The target was a VRR-NUC domain-containing protein from Nesterenkonia, possibly a single domain of it, and the binder was a 121-residue nanobody.

Target sequence: MRRQHTKRMSEAELQSAVVDMLTLYGWKWHHETDSRKSKRGFPDFIAAHTSGRLMLIELKGYNSRGRLGKVTVEQQQWLDVWRQVGAWIDGHQISSHAWKPENLHSGAILRALDIRKR

Starting nanobody: QVQLQESGGGLVQAGGSLRLSCAASRSISITAMYNWYRQPPGMQRELVATIFSSGSTIYADSVKGRFTISRDRARNTVYLQMNSLKPEDTGVYYCNARYRDGYTGEVLEYWGQGTQVTVSS

Modelled complex:
Amino acid sequence: MRRQHTKRMSEAELQSAVVDMLTLYGWKWHHETDSRKSKRGFPDFIAAHTSGRLMLIELKGYNSRGRLGKVTVEQQQWLDVWRQVGAWIDGHQISSHAWKPENLHSGAILRALDIRKR
Amino acid sequence: QVQLQESGGGLVQAGGSLRLSCAASRSISITAMYNWYRQPPGMQRELVATIFSSGSTIYADSVKGRFTISRDRARNTVYLQMNSLKPEDTGVYYCNARYRDGYTGEVLEYWGQGTQVTVSS
Repeated sequence: MRRQHTKRMSEAELQSAVVDMLTLYGWKWHHETDSRKSKRGFPDFIAAHTSGRLMLIELKGYNSRGRLGKVTVEQQQWLDVWRQVGAWIDGHQISSHAWKPENLHSGAILRALDIRKR
Repeated sequence: QVQLQESGGGLVQAGGSLRLSCAASRSISITAMYNWYRQPPGMQRELVATIFSSGSTIYADSVKGRFTISRDRARNTVYLQMNSLKPEDTGVYYCNARYRDGYTGEVLEYWGQGTQVTVSS
């Protein structure tokens, strides 16, 4: 009721919305669920689409106290590597993103995932 | 093939409430994402609220805390509960649905015809 409408979006809520859009627009994706077995800072998601697109996605949401999660140095290093690889490949088929709830609300996430609008 | 029909619009005084309904003519995919847009007088259409297939919701900043989007899957209907209405909420409200056709893989998009909401001071 009242608490749900005033609460800032958690990472889990953002993740659910992103997964729904990945599914809707036909992306094949993998979500790393056990960070203890992954290299430090590796992105939360890898998503690929048969149109030739690949995305590396880090998600950040708000905790119960209204504080936004931060991209760590290690996470940024991974995102930067993938961005540099993408810049080498013509057409920007590989991209990396650090998304937060504001990017969902602005429509940036939808535009990135909606391959019909490319 | 799918038709969306909005209802529940009308004239209301500031501070009042309205509930908009968007009925789909048939069941559509469980993967469907529903949106409410509005077009204020003389302005471009803007997103008001979204409900994703998972049940997650988002709202434009201008309506957050006052509007609630919800879905009744059994009735193929999406609602927009609008409370504490302001004159700035005046406009034509459109229902929009997007879903992935399970047969072709194409994303299909449908719009309703719109329902007028007028909030007087």

The site was mostly helical, spanning target residues Glu13 to Tyr25 together with Leu104, His105 and Leu110, and bordered by loop residues including Arg116 and Lys117. The nanobody's CDR2 lay around target Asp20, while CDR1 and CDR3 met Leu24. Numbering runs sequentially along each chain rather than following an antibody scheme.

All structures were computed, and every effect on binding was inferred from a model's assessment of the interface, not measured. Each mutant was compared with the working design, the best up to that point.

## Mutant 1: S54N

S54N, in CDR2, was predicted to worsen binding greatly. Binder Ser54 had hydrogen-bonded to target Asp20 through both backbone and side chain. Asparagine can also donate hydrogen bonds, but this mutant could not be placed reliably, perhaps because the larger amide did not fit so close to Asp20.

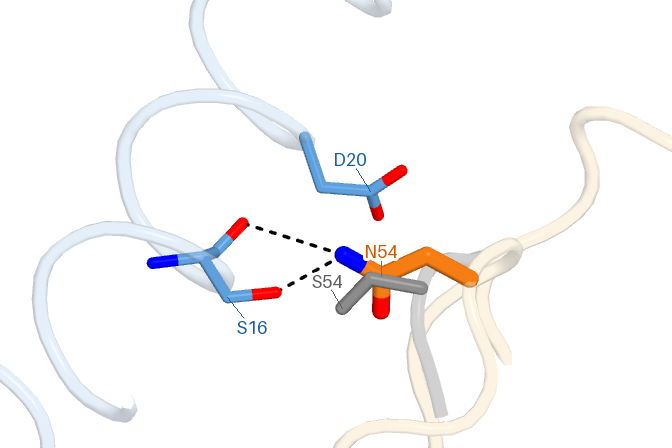
S54N beside target Ser16 and Asp20, with the old side chain in gray, the new one in orange and target residues in blue. These views use one predicted model apiece and draw its polar contacts as dashes; only those that persist from model to model count as bonds in the text.

## Mutant 2: I58A

I58A left the nanobody's computed binding about the same. Ile58 of CDR2 had rested against target Leu104 and His105, and alanine kept only Leu104. The extra reach apparently mattered little, and the working design retained isoleucine.

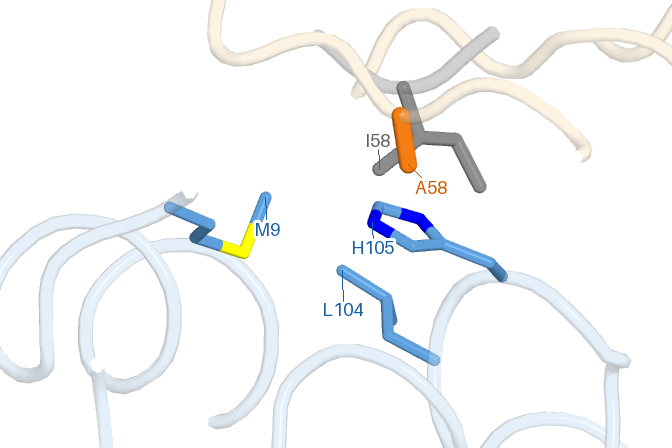
I58A near target Met9, Leu104 and His105.

## Mutant 3: R100L

The R100L variant, in CDR3, showed far poorer predicted binding. Binder Arg100 had lain against target Leu24, a contact that leucine might seem suited to preserve. Yet no dependable binding arrangement emerged, suggesting that a nonpolar side chain alone was insufficient.

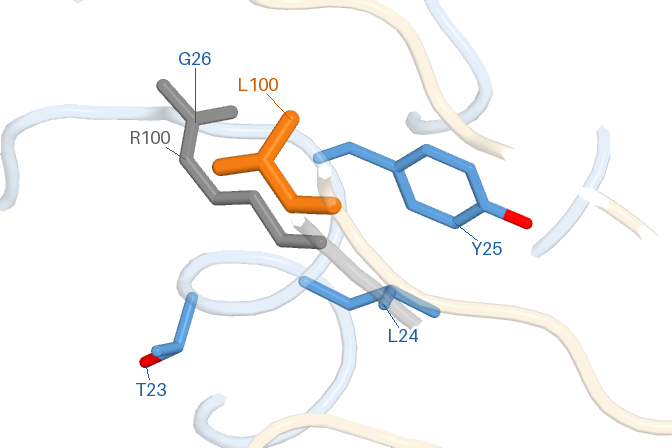
R100L with target residues Thr23 to Gly26.

## Mutant 4: R100H

The R100H mutant looked like a large step backward in the prediction. Histidine put a shorter, mostly neutral ring where arginine had met target Leu24, and the complex became uncertain. As with leucine, lost reach or charge may have been responsible.

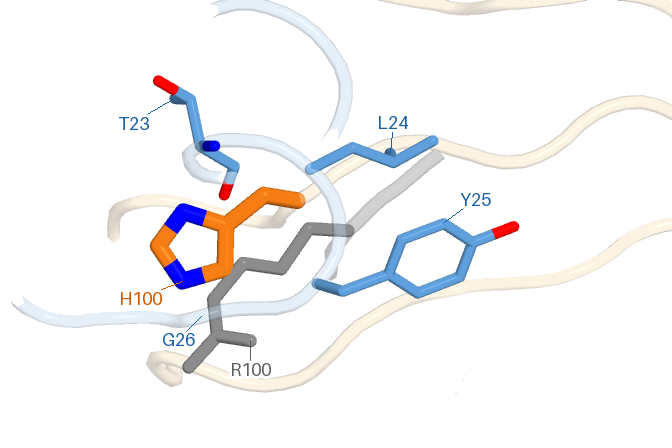
R100H beside target Thr23, Leu24, Tyr25 and Gly26.

## Mutant 5: R98Y

In the model, R98Y left the nanobody worse at binding. Arg98 of CDR3 had hydrogen-bonded to target Tyr25, despite sitting near the positive Arg116 and Lys117. Tyrosine removed that repulsion and leaned on Leu24 and Arg116, but lost the hydrogen bond. The new packing apparently did not replace what arginine supplied.

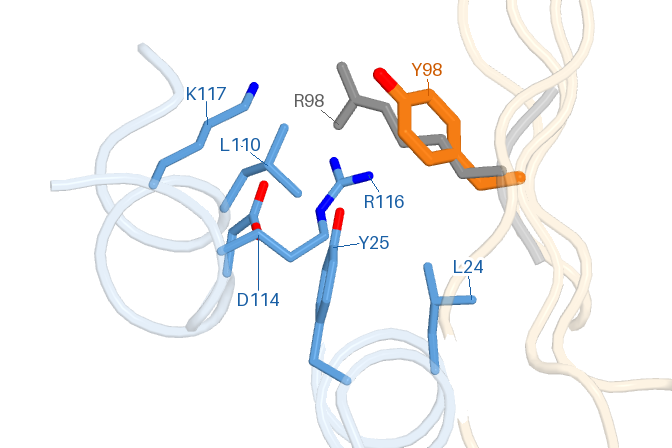
R98Y among target Leu24, Tyr25, Arg116 and Lys117.

## Mutant 6: F52Y

F52Y was classed as lowering predicted affinity. Both rings at this CDR2 position touched target Ala17, Asp20, Met21 and Leu104, so the contacts alone did not explain the loss. The added hydroxyl may have been poorly accommodated on this largely nonpolar patch.

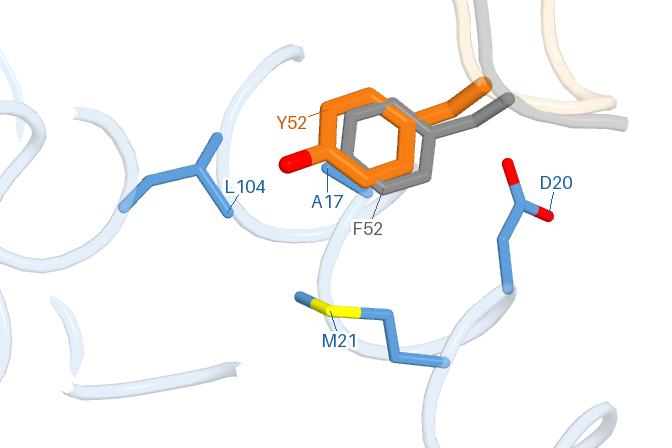
F52Y against target Ala17, Asp20, Met21 and Leu104.

## Mutant 7: R100S

R100S was expected to weaken binding sharply. Serine removed the long side chain that had covered target Leu24, and the nanobody's position became unreliable. Nonpolar, aromatic and small polar replacements had now all fared badly, pointing to arginine's length, charge or both.

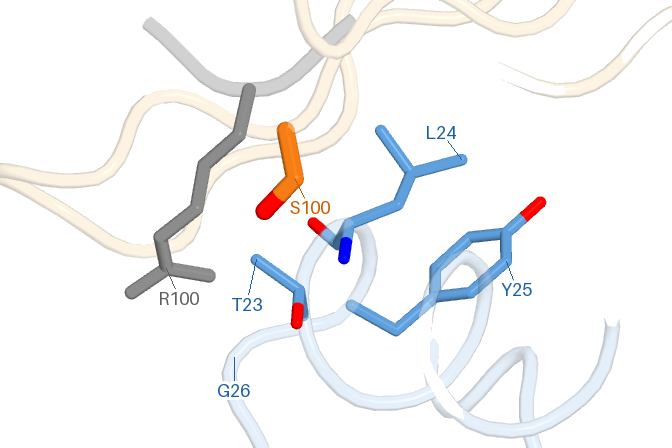
R100S laid onto the working design's pose, with target Thr23 to Gly26.

## Mutant 8: E109F

E109F made the nanobody's modelled binding much worse. Glu109 of CDR3 had formed a salt bridge with target Arg116. Aromatic rings can stack against arginine, but phenylalanine yielded no trustworthy complex, suggesting that the negative charge mattered.

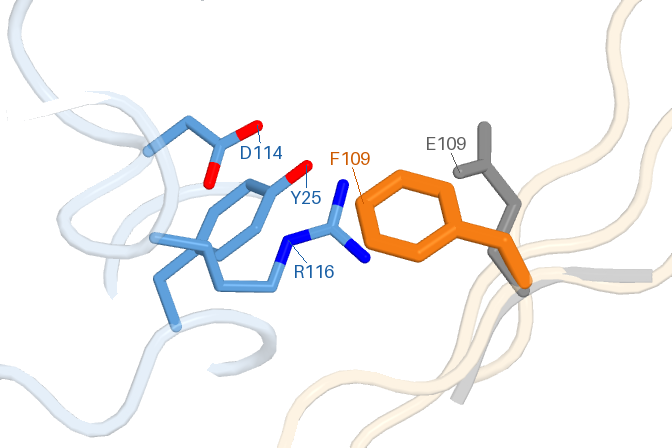
E109F overlaid on the working design's pose, near target Tyr25, Asp114 and Arg116.

## Mutant 9: R98A

The R98A variant showed poorer computed binding. Alanine removed both the hydrogen bond to target Tyr25 and the like charge near Arg116 and Lys117, leaving the binding geometry in doubt. Again, relieving the repulsion seemed not to repay the loss of arginine.

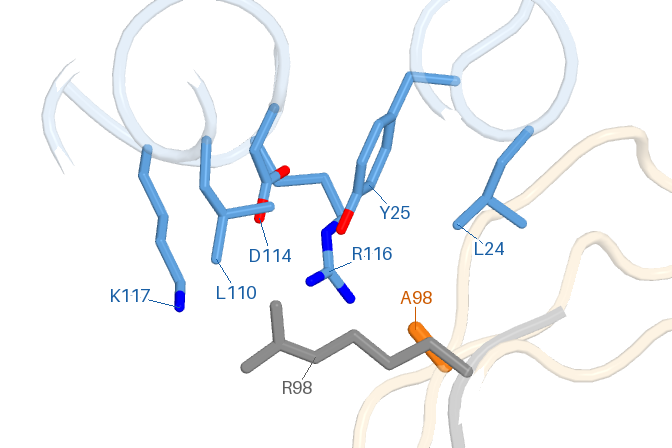
R98A with target Leu24, Tyr25, Arg116 and Lys117.

## Mutant 10: S54I

S54I looked like a major setback for predicted binding. Isoleucine replaced the hydroxyl that had bonded to target Asp20 with branched, nonpolar bulk, and no convincing placement was found. Taken with asparagine, this suggested limited room.

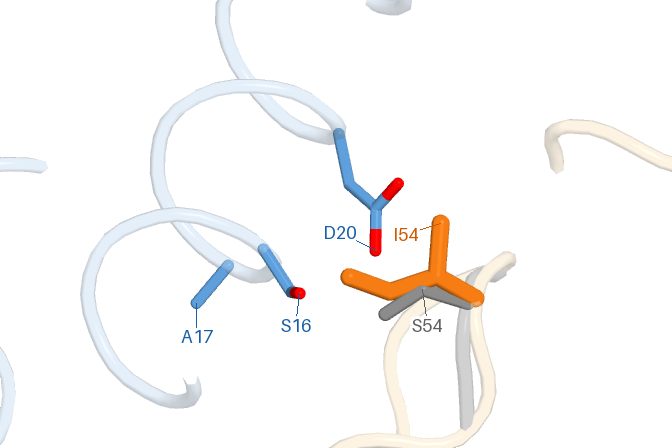
S54I superimposed on the working design's pose, beside target Ser16, Ala17 and Asp20.

## Mutant 11: S54A

As modelled, S54A left binding little changed. Alanine lost the side-chain hydrogen bond to target Asp20 but kept the backbone one. Binder Ser53 gained a backbone bond to Asp20 and Ser56 bonded to the target's Glu13 backbone, while Arg98 lost its bond to Tyr25.

Small size therefore seemed more important than the hydroxyl at position 54, although the new bonds may have compensated. Serine stayed in the working design.

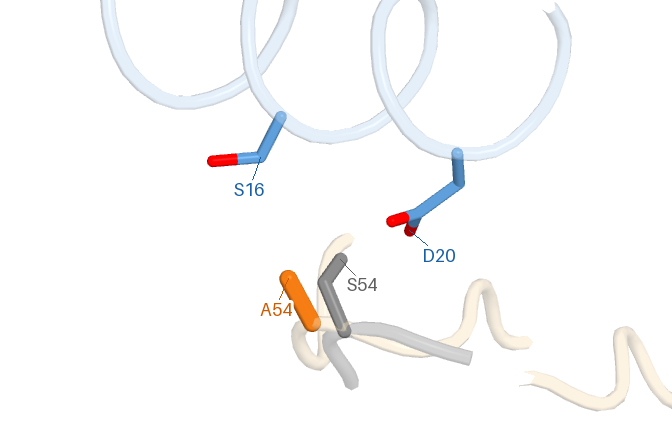
S54A next to target Ser16 and Asp20.

## Mutant 12: E109W

E109W was predicted to be strongly affinity-lowering. Tryptophan removed the salt bridge to target Arg116, and the complex could not be modelled with confidence. Like phenylalanine, it may have been too bulky, or simply unable to replace the charge.

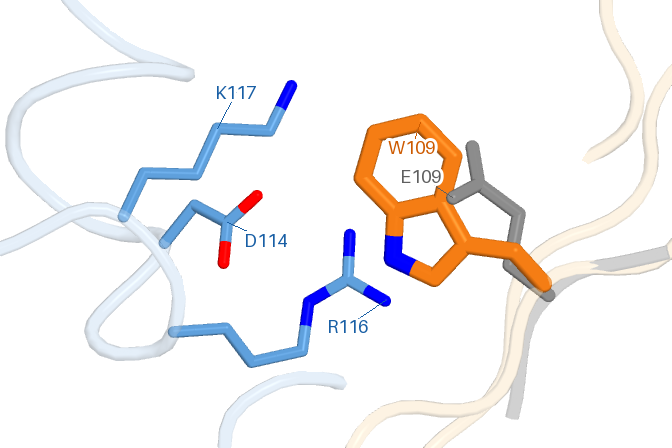
E109W placed on the working design's pose, near target Asp114, Arg116 and Lys117.

## Mutant 13: S56T

S56T, in CDR2, was predicted to improve binding greatly. Ser56 had only grazed target Glu13, Ser16 and Ala17. Threonine hydrogen-bonded to the Glu13 backbone and settled against Ala17, so its added methyl probably helped fill a gap along the helix. This mutant became the working design.

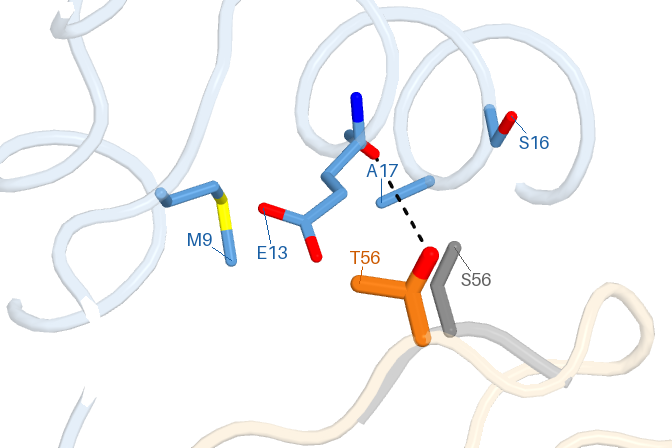
S56T with target Met9, Glu13, Ser16 and Ala17.

## Mutant 14: V107F

V107F made little difference to computed binding. Like valine, the new CDR3 ring contacted target Leu24, Tyr25 and Arg116. Binder Arg98 gained contact with Leu24, and Arg100 gained a hydrogen bond to the Leu24 backbone but lost contact with Gly26. The extra bulk seemed tolerated without net benefit, so valine was kept.

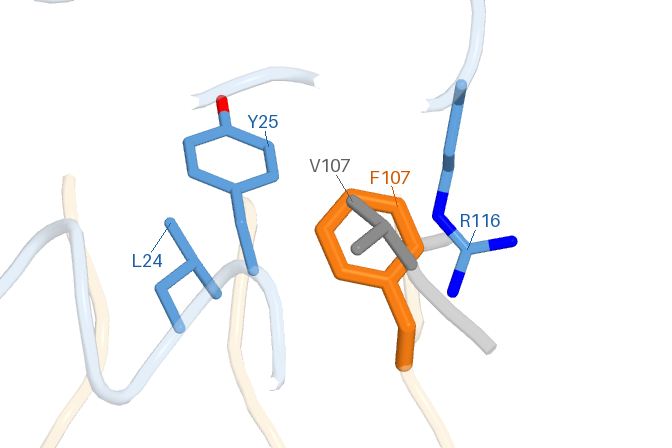
V107F against target Leu24, Tyr25 and Arg116.

## Mutant 15: R98A

R98A, now on the Thr56 background, again showed poorer predicted binding. Arginine had bonded to target Tyr25 while lying near Arg116, whereas alanine merely brushed Leu24. The gain in CDR2 had evidently not made this arginine dispensable.

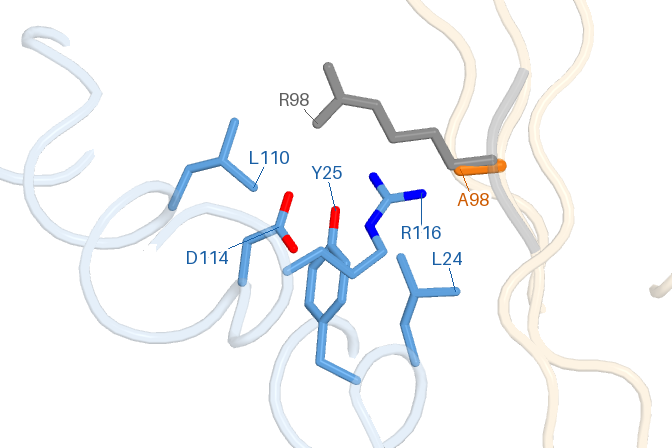
R98A near target Leu24, Tyr25, Leu110 and Arg116.

## Mutant 16: F52G

F52G looked like a steep decline in the prediction. The phenyl ring had spanned target Ala17, Asp20, Met21 and Leu104, but glycine made only glancing contact with Asp20. Binder Ile58 also lost contact with His105. Together with F52Y, this suggested a need for substantial, nonpolar bulk.

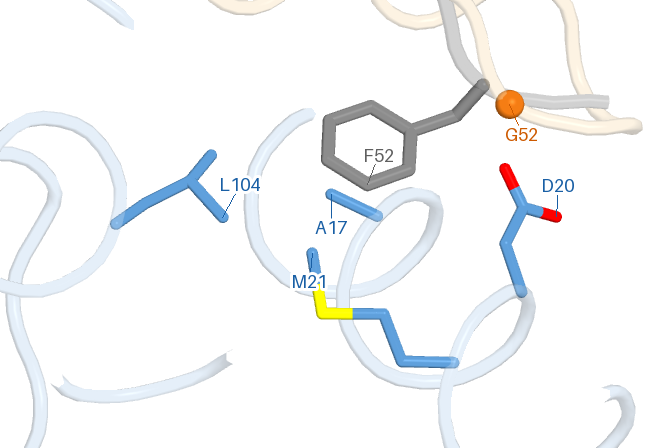
F52G with target Ala17, Asp20, Met21 and Leu104.

## Mutant 17: T56I

In the model, T56I left the nanobody better at binding. Isoleucine gave up threonine's hydrogen bond to the target's Glu13 backbone but extended the packing from Ala17 to Glu13 and Ser16. The progression from serine through threonine suggested that covering the helix mattered more than that bond. The mutation was carried forward.

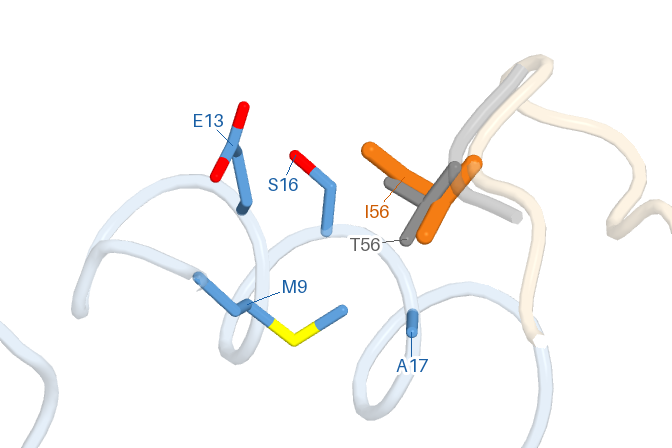
T56I beside target Met9, Glu13, Ser16 and Ala17.

## The resulting design

The best design differed from the start only by S56I, reached through threonine. Its predicted binding was far better, and its interface was modelled with confidence.

Final nanobody: QVQLQESGGGLVQAGGSLRLSCAASRSISITAMYNWYRQPPGMQRELVATIFSSGITIYADSVKGRFTISRDRARNTVYLQMNSLKPEDTGVYYCNARYRDGYTGEVLEYWGQGTQVTVSS

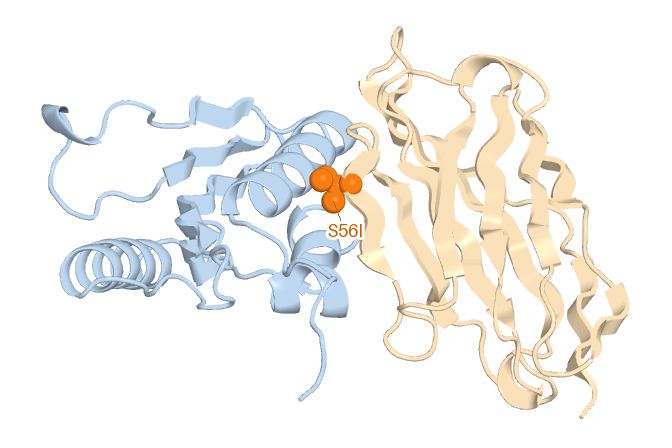
The whole final complex, with the target in pale blue, the nanobody in pale orange and the S56I side chain as orange spheres.

## What the target wanted

In CDR2, the predictions favored a branched, nonpolar residue at binder position 56, covering target Glu13, Ser16 and Ala17, and phenylalanine at 52 over Ala17, Asp20, Met21 and Leu104. Position 54 suited serine or alanine, with its backbone bonded to Asp20. Binder Ser53 also bonded to Asp20 and Met33 of CDR1 covered Leu24, but neither was varied.

In CDR3, they favored Arg98 near target Tyr25 despite the neighboring positive charges, Arg100 against Leu24, and Glu109 paired with Arg116. Binder positions 58 and 107 were more forgiving, accepting alanine and phenylalanine respectively. The predictions argued against enlarging position 54, removing or hydroxylating the ring at 52, or trading those charged CDR3 residues for neutral ones.